Side-chain swaps in a minibinder designed against an alphaproteobacterial endonuclease

The target is an endonuclease from Alphaproteobacteria, or possibly one domain of it. Its site spans helices, loops and a short stretch of strand, and combines aromatic side chains with positively charged ones.

Target sequence: MAKYDFIACYLLANRQNGTLYTGVTSDLFQRMEQHKLGKGSVFAAKYGCDRLVWYARFPEMAPALQRERTIKGWPRQWKINLIEEHNRFWDDLSRQLSEYGW

Starting binder, 94 residues: SNDDEGYIFYLYLTLKRKKMSEEDMEEFIDFLRDNARSYGGKMSVSRDGNKYFFEIRFKKSKDRNDFADNVEEILERLKKAYGIEYKIKLEKKR

Predicted structure:
Amino acid sequence: MAKYDFIACYLLANRQNGTLYTGVTSDLFQRMEQHKLGKGSVFAAKYGCDRLVWYARFPEMAPALQRERTIKGWPRQWKINLIEEHNRFWDDLSRQLSEYGW
Amino acid sequence: SNDDEGYIFYLYLTLKRKKMSEEDMEEFIDFLRDNARSYGGKMSVSRDGNKYFFEIRFKKSKDRNDFADNVEEILERLKKAYGIEYKIKLEKKR
Repeated sequence: MAKYDFIACYLLANRQNGTLYTGVTSDLFQRMEQHKLGKGSVFAAKYGCDRLVWYARFPEMAPALQRERTIKGWPRQWKINLIEEHNRFWDDLSRQLSEYGW
Repeated sequence: SNDDEGYIFYLYLTLKRKKMSEEDMEEFIDFLRDNARSYGGKMSVSRDGNKYFFEIRFKKSKDRNDFADNVEEILERLKKAYGIEYKIKLEKKR
């Protein structure tokens, strides 16, 4: 499996304990590059919600879309618990995407 | 589950010279609805020309207040990016 789509469901925040944006994309690396550059129709960047605080990779779009729908229906505390399970301080995870050659 | 939706957040939003596109505005409405829901809030929205009125009802004052604080940060960014005007009003239902 060469470099193909980085299909993911993800959460963005503007700051620790801030406002959350739930998204899904066929290419998380490209999506986060667009957020950082403030380009195009990247609405979350205009809010300042550009910190990647959680993501999950999927082999296909259908399960990623289902995950997004599920998370959007959650109470805020459940989203916080999800983030803080492996990212207690809401660090921006987009740098680790770069480091792994995604 | 809680029973009383007596803590209300009102947002009056006016589009000005740097208009948000309809697509941007629809995305903002969906974003606000998702965030309100995550705090247990129920949102309705209406539009009159370039003005939007949001009413979000919460069961707990803490949830409404936390939502309002976070949303105001976002609205300040929209004001800078699009030149929108906004007013927030918080009420308690009797």

Two binder helices cover the site. The first lies against target Thr19, Leu20, Tyr21, Phe43 and Tyr47 and reaches Lys72 and Arg76. The second runs from target Asn14 and Arg15 to Lys46 and Tyr47. All structures and effects described here are computed, and none comes from a binding measurement. Each round is compared with the baseline, the best design up to that point.

1. Binder glutamate 27, which rests on target Phe43, is changed to proline, and arginine 77, which rests on target Tyr47, to lysine. The pair is predicted to be severely damaging, and no reliable complex emerges. Proline lacks a backbone amide hydrogen and may disrupt the first helix, although its effect cannot be separated from the lysine's.

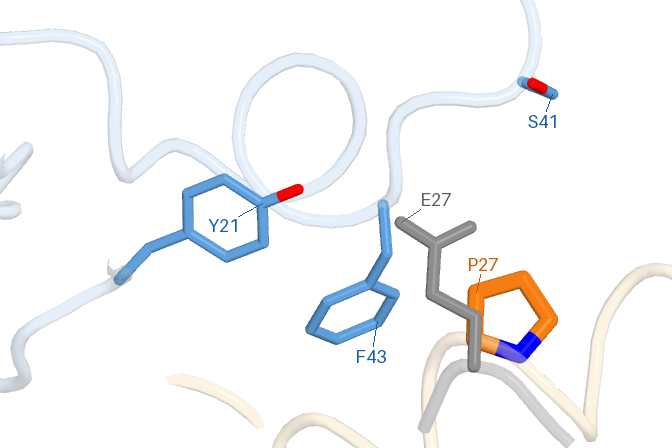
Glutamate 27 to proline, with the old side chain gray, the new one orange, and target Tyr21, Ser41 and Phe43 blue. These views use one predicted model apiece and draw its polar contacts as dashes; the discussion ignores those that don't recur across predictions.

2. The swaps are arginine 37 to tryptophan and leucine 78 to isoleucine. Arg37 grazes target Lys72 and Gly73, while Leu78 lies against target Tyr47. Predicted affinity falls. Trp37 hydrogen-bonds to the Gly73 backbone, but Ile78 meets target Phe43 instead of Tyr47, and binder Phe28 also leaves Tyr47. Poorer coverage of that ring may outweigh the new bond.

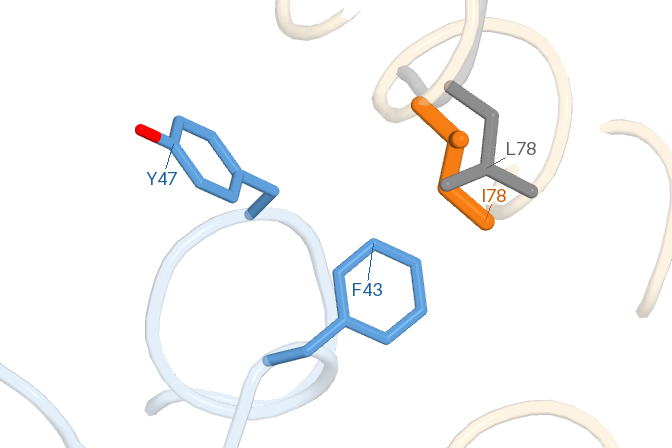
Leucine 78 to isoleucine, beside target Phe43 and Tyr47.

3. In the binder's first helix, phenylalanine 28 goes to leucine and phenylalanine 31 to serine. Phe28 touches target Phe43 and Tyr47, and Phe31 touches target Thr19, Tyr21 and Tyr47. The variant scores far below the baseline and cannot be placed with confidence. Losing both rings probably removes much of the nonpolar surface that matches the target's aromatic patch.

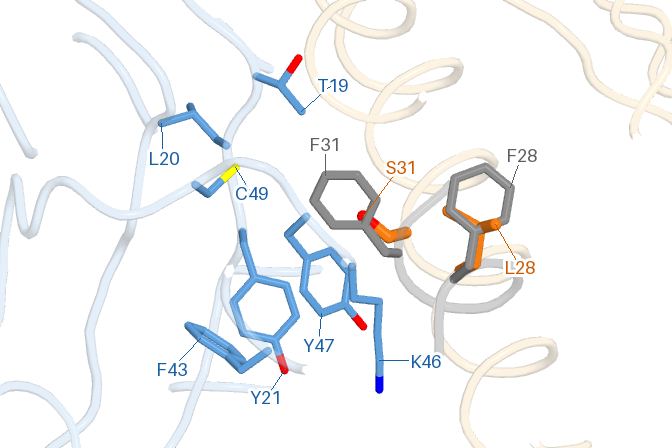
Phenylalanine 28 to leucine and phenylalanine 31 to serine, near target Thr19, Tyr21, Phe43 and Tyr47.

4. This round changes phenylalanine 31 to methionine, serine 38 to tyrosine and asparagine 70 to serine. Phe31 sits on the aromatic patch, Ser38 shares a backbone hydrogen bond with target Arg76, and Asn70 hydrogen-bonds to target Arg15 and Thr19. The calculation strongly disfavors the combination and leaves the binding mode uncertain. A lost ring, crowding near Arg76 and a shorter polar side chain could each contribute.

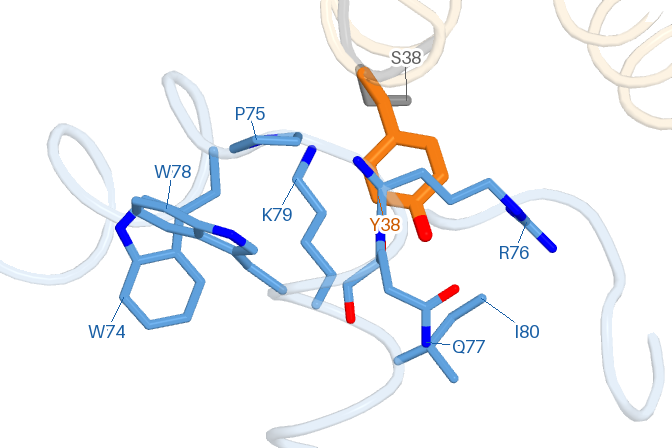
Serine 38 to tyrosine, overlaid on the baseline pose near target Trp74, Pro75, Arg76 and Lys79.

5. Serine 38 is swapped to glutamate, valine 71 to threonine and leucine 78 to tyrosine. On the target, the old residues contact Arg76, Thr19 (faintly) and Tyr47, respectively. Predicted affinity falls sharply. With no dependable complex to inspect, the cause is unresolved, but placing an acid near Arg76 is not enough to offset whatever is lost.

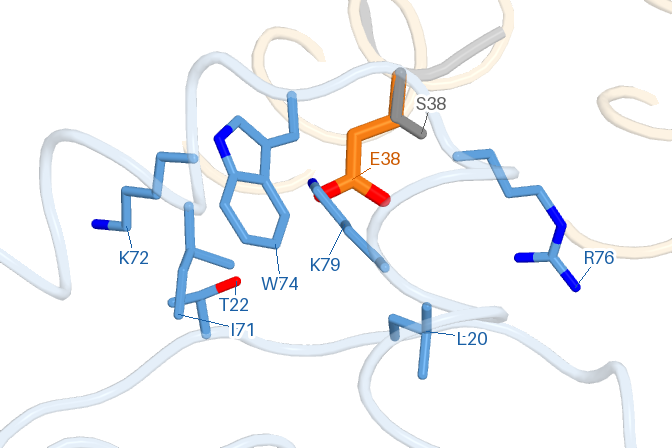
Serine 38 to glutamate, overlaid on the baseline pose near target Lys72, Trp74, Arg76 and Lys79.

6. Aspartate 66, which has no lasting target contact, goes to glutamate, and tyrosine 82, which leans on and hydrogen-bonds to target Lys46, to alanine. The pair is predicted to be advantageous and is carried into a new baseline. Neither new residue holds the target, but packing shifts elsewhere. Binder Phe31 trades target Tyr47 for Phe43, and binder Ile74 and Arg77 gain target Asn14 and Gly48, respectively. Binder Met20 leaves Phe43, and Asn70 leaves target Gly18. Removing the bulky tyrosine may let the helices settle differently, though neither swap is tested alone.

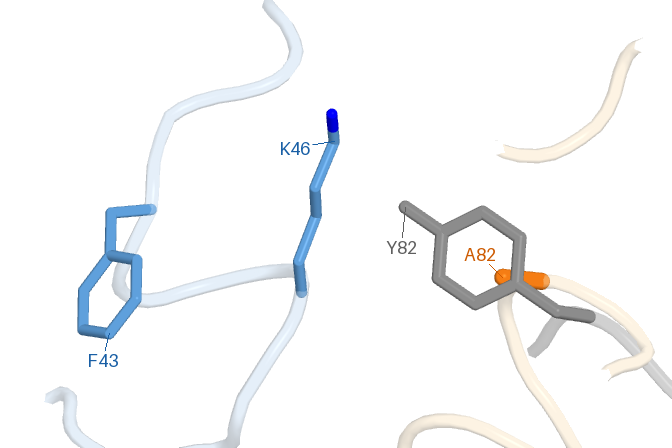
Tyrosine 82 to alanine, beside target Phe43 and Lys46.

7. The swaps are methionine 20 to threonine, glutamate 66 to serine and leucine 78 to isoleucine. Met20 brushes target Tyr47, Leu78 presses against it, and Glu66 has no stable target partner. The set is predicted to weaken binding. Thr20 and Ile78 reach target Phe43 while binder Phe31 loses it, and Ile78 keeps Tyr47. As in round 2, a β-branched residue at 78 may disturb neighboring packing, but other swaps again accompany it.

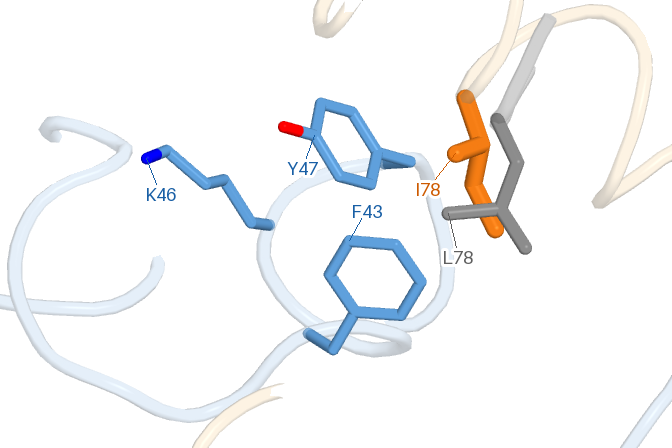
Leucine 78 to isoleucine, with target Phe43, Lys46 and Tyr47.

8. Serine 61, away from the interface, is changed to lysine, and arginine 77, which lies on target Tyr47 and Gly48, to tyrosine. The variant scores below the baseline. Tyr77 retains both partners, while binder Phe31 loses target Phe43 and Cys49. That loosening may explain the decline, which cannot be assigned to either swap.

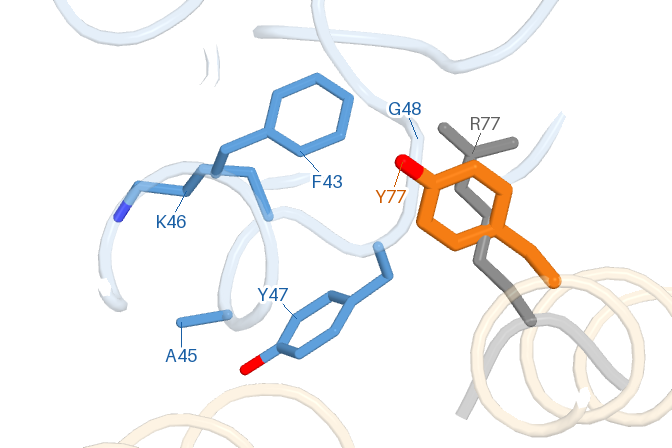
Arginine 77 to tyrosine, near target Lys46, Tyr47 and Gly48.

9. Along the second helix, asparagine 70 goes to tyrosine, isoleucine 74 to glutamine and leucine 78 to aspartate. Asn70 hydrogen-bonds to target Arg15 and Thr19, Ile74 touches target Asn14, Thr19 and Tyr47, and Leu78 also covers Tyr47. The changes are predicted to be highly damaging, and no trustworthy arrangement results. Burying polar groups against Tyr47 is probably costly, and tyrosine may not reproduce the asparagine's bonding.

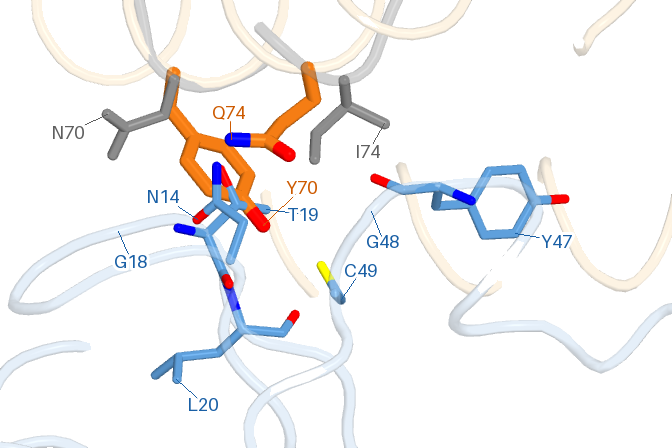
Asparagine 70 to tyrosine and isoleucine 74 to glutamine, overlaid on the baseline pose near target Asn14, Thr19 and Tyr47.

10. Aspartate 30, salt-bridged to target Lys72, is swapped to arginine, and arginine 77, on target Tyr47 and Gly48, to lysine. The pair is disfavored by the calculation. Lys77 keeps the same neighbors, whereas Arg30 finds no steady target partner. Reversing a complementary charge is the likelier cause.

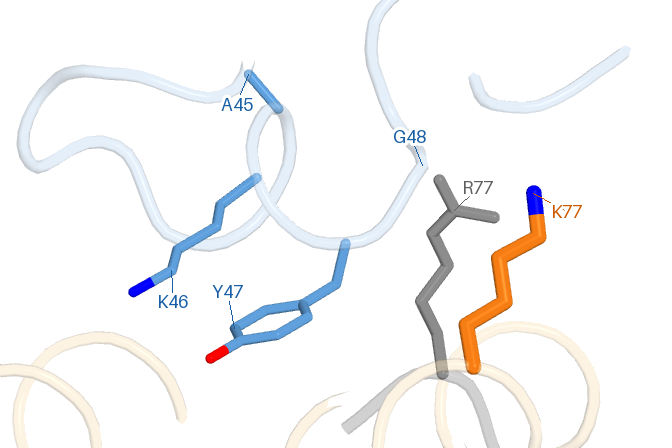
Arginine 77 to lysine, with target Ala45, Lys46, Tyr47 and Gly48.

11. Phenylalanine 54 goes to tyrosine, valine 71 to tryptophan and arginine 77 to tyrosine. Phe54 lies in a strand off the interface, Val71 only skims target Thr19, and Arg77 contacts target Tyr47 and Gly48. Predicted affinity rises, and all three swaps enter the baseline. Trp71 now rests on Thr19, Tyr77 spans target Lys46 through Gly48, and Tyr54 stays clear of the target. Binder Phe31 regains Tyr47 but loses target Cys49, and binder Asn70 loses its backbone bond to Thr19. The larger rings plausibly fill the interface better. Since Tyr77 also appears in the disfavored round 8, any benefit from it seems to depend on the accompanying swaps.

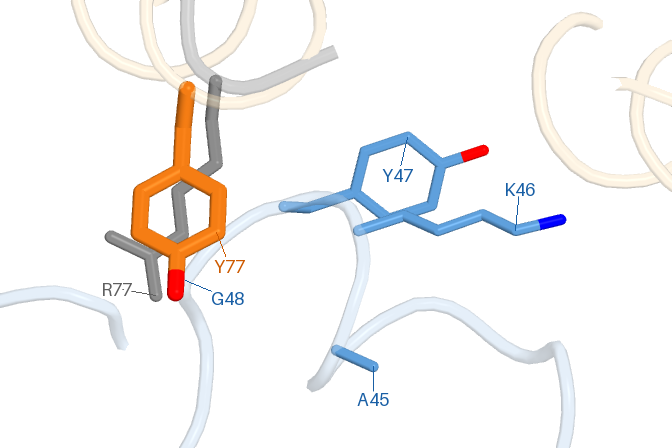
Arginine 77 to tyrosine, with target Ala45, Lys46, Tyr47 and Gly48.

12. The swaps are asparagine 2 to aspartate, glycine 41 to alanine and alanine 81 to lysine. The first two are loop residues without regular target contact, and Ala81 lightly touches target Ala45 and Lys46. The variant is predicted to bind more weakly. Lys81 does not engage the target, and binder Glu73 loses its hydrogen bond to target Asn14. Repulsion near Lys46 or strain in the glycine's loop might be responsible.

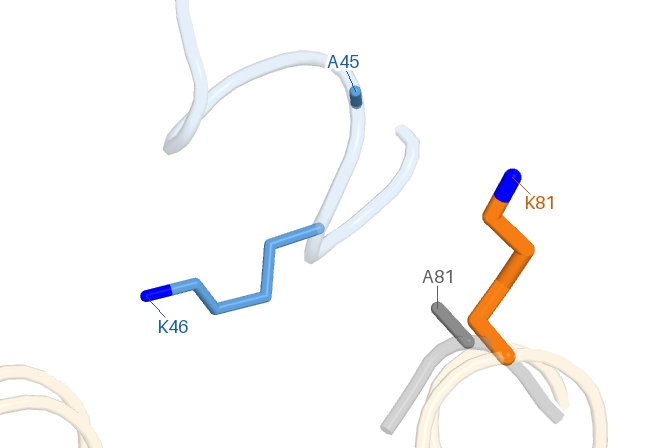
Alanine 81 to lysine, beside target Ala45 and Lys46.

13. Glutamate 73 is changed to leucine and leucine 78 to phenylalanine. Glu73 hydrogen-bonds to target Asn14 and forms a salt bridge with Arg15, while Leu78 lies on target Lys46 and Tyr47. The design scores below the baseline. Leu73 still touches Arg15 but gives up the polar interactions. Phe78 preserves the packing and adds a backbone hydrogen bond with Lys46, so the missing carboxylate is the more probable cost.

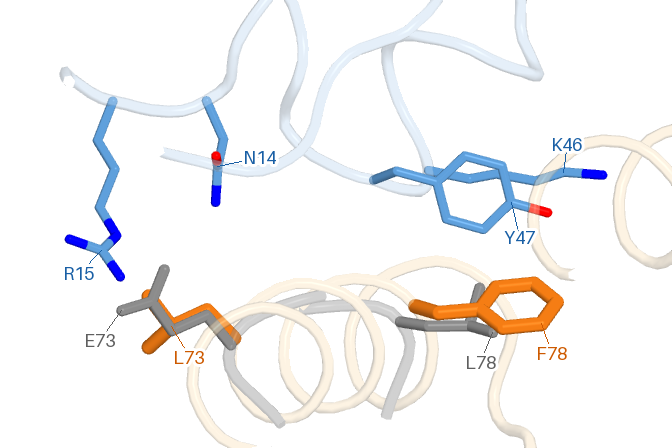
Glutamate 73 to leucine and leucine 78 to phenylalanine, with target Asn14, Arg15, Lys46 and Tyr47.

14. Lysine 19 goes to leucine, arginine 57 to lysine and serine 61 to lysine. None of these binder residues consistently touches the target. Predicted affinity drops steeply, and the binder's placement becomes unreliable. Interface contacts do not explain this, although an effect on the binder's own fold is possible.

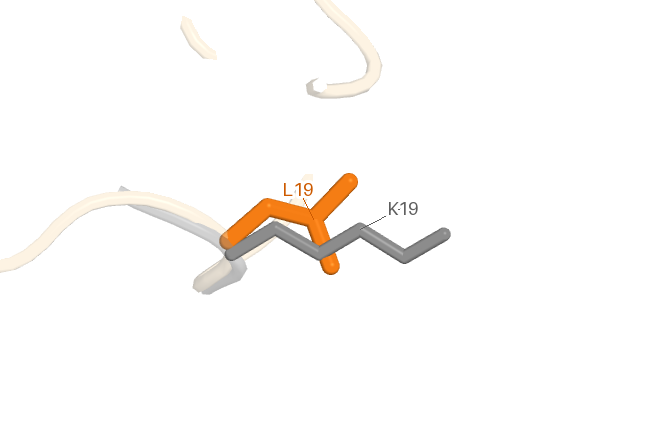
Lysine 19 to leucine, overlaid on the baseline pose, with no target residue near enough to draw.

15. Isoleucine 8, in the first strand, is swapped to valine, and glycine 83, in a loop, to aspartate. Both lie outside the interface. The swaps are predicted to be tolerated, with about the same result as the baseline, and are not retained. The new residues also stay off the target, which probably accounts for the lack of effect.

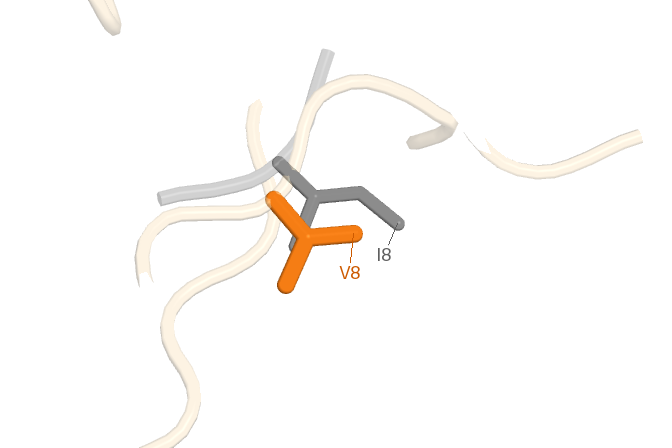
Isoleucine 8 to valine, with no target residue within drawing range.

16. Leucine 13 goes to methionine, glycine 83 to aspartate and lysine 89 to valine, all at positions lacking persistent target contact. The variant scores about level with the baseline, which stands. The replacements form no lasting target contacts either, suggesting some latitude at these positions.

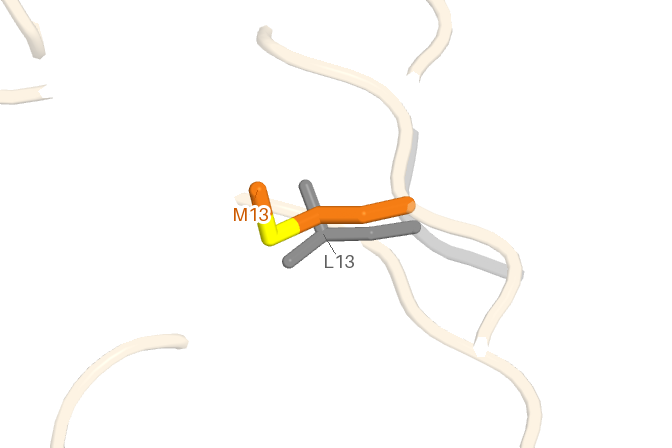
Leucine 13 to methionine, with no target residue close enough to show.

17. Glutamate 27, which has no steady target partner in this baseline, is changed to aspartate, and serine 38, bonded backbone to backbone with target Arg76, to proline. The pair is predicted to weaken binding greatly, and no credible complex is obtained. Proline may distort the first helix and its bond to Arg76, and aspartate also suits helices less well than glutamate.

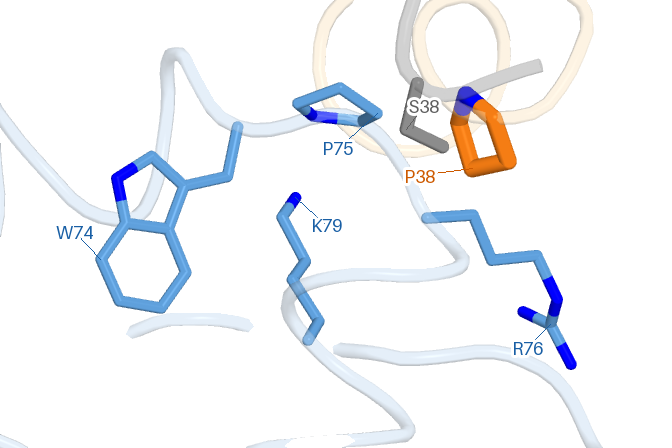
Serine 38 to proline, near target Trp74, Pro75, Arg76 and Lys79.

The best design is that of round 11, which scores far above the start and has a confidently predicted interface. It carries phenylalanine 54 to tyrosine, aspartate 66 to glutamate, valine 71 to tryptophan, arginine 77 to tyrosine and tyrosine 82 to alanine.

Final binder: SNDDEGYIFYLYLTLKRKKMSEEDMEEFIDFLRDNARSYGGKMSVSRDGNKYFYEIRFKKSKDRNEFADNWEEILEYLKKAAGIEYKIKLEKKR

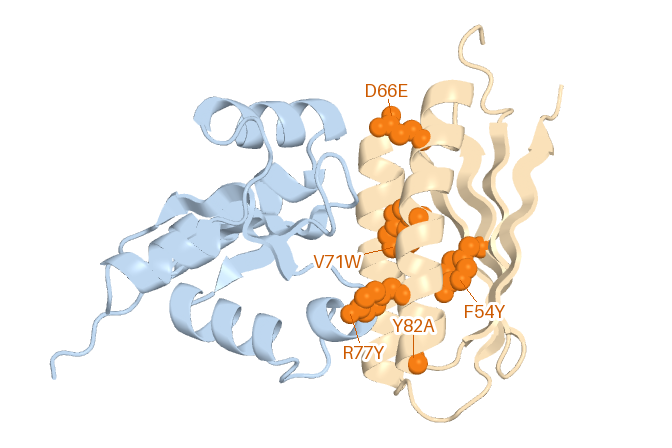
The whole final complex, with the target pale blue, the binder pale orange and side chains that differ from the start as orange spheres.

The predictions favor a binder that covers target Tyr47, Thr19 and Tyr21 with aromatic and nonpolar side chains. Here these are phenylalanines at 28 and 31, isoleucine at 74 and leucine at 78, joined by tryptophan at 71 and tyrosine at 77, with a small residue at 82. Around this core, the favored contacts are polar. Binder Asp24 pairs with target Lys46, Glu73 with target Asn14 and Arg15, and Asn70 with target Arg15 and the Asn17 backbone. Binder Asn35 bonds to the backbone of target Leu20, while Ser38 and Tyr39 hold target Arg76.

The calculation disfavors variants that put proline in the first helix, small or polar residues in the nonpolar core, or isoleucine at 78, as well as those that remove acids facing the target's basic residues. Positions off the interface are not always free to change. Because every round combines swaps, these preferences are inferences from combinations and remain untested for single residues.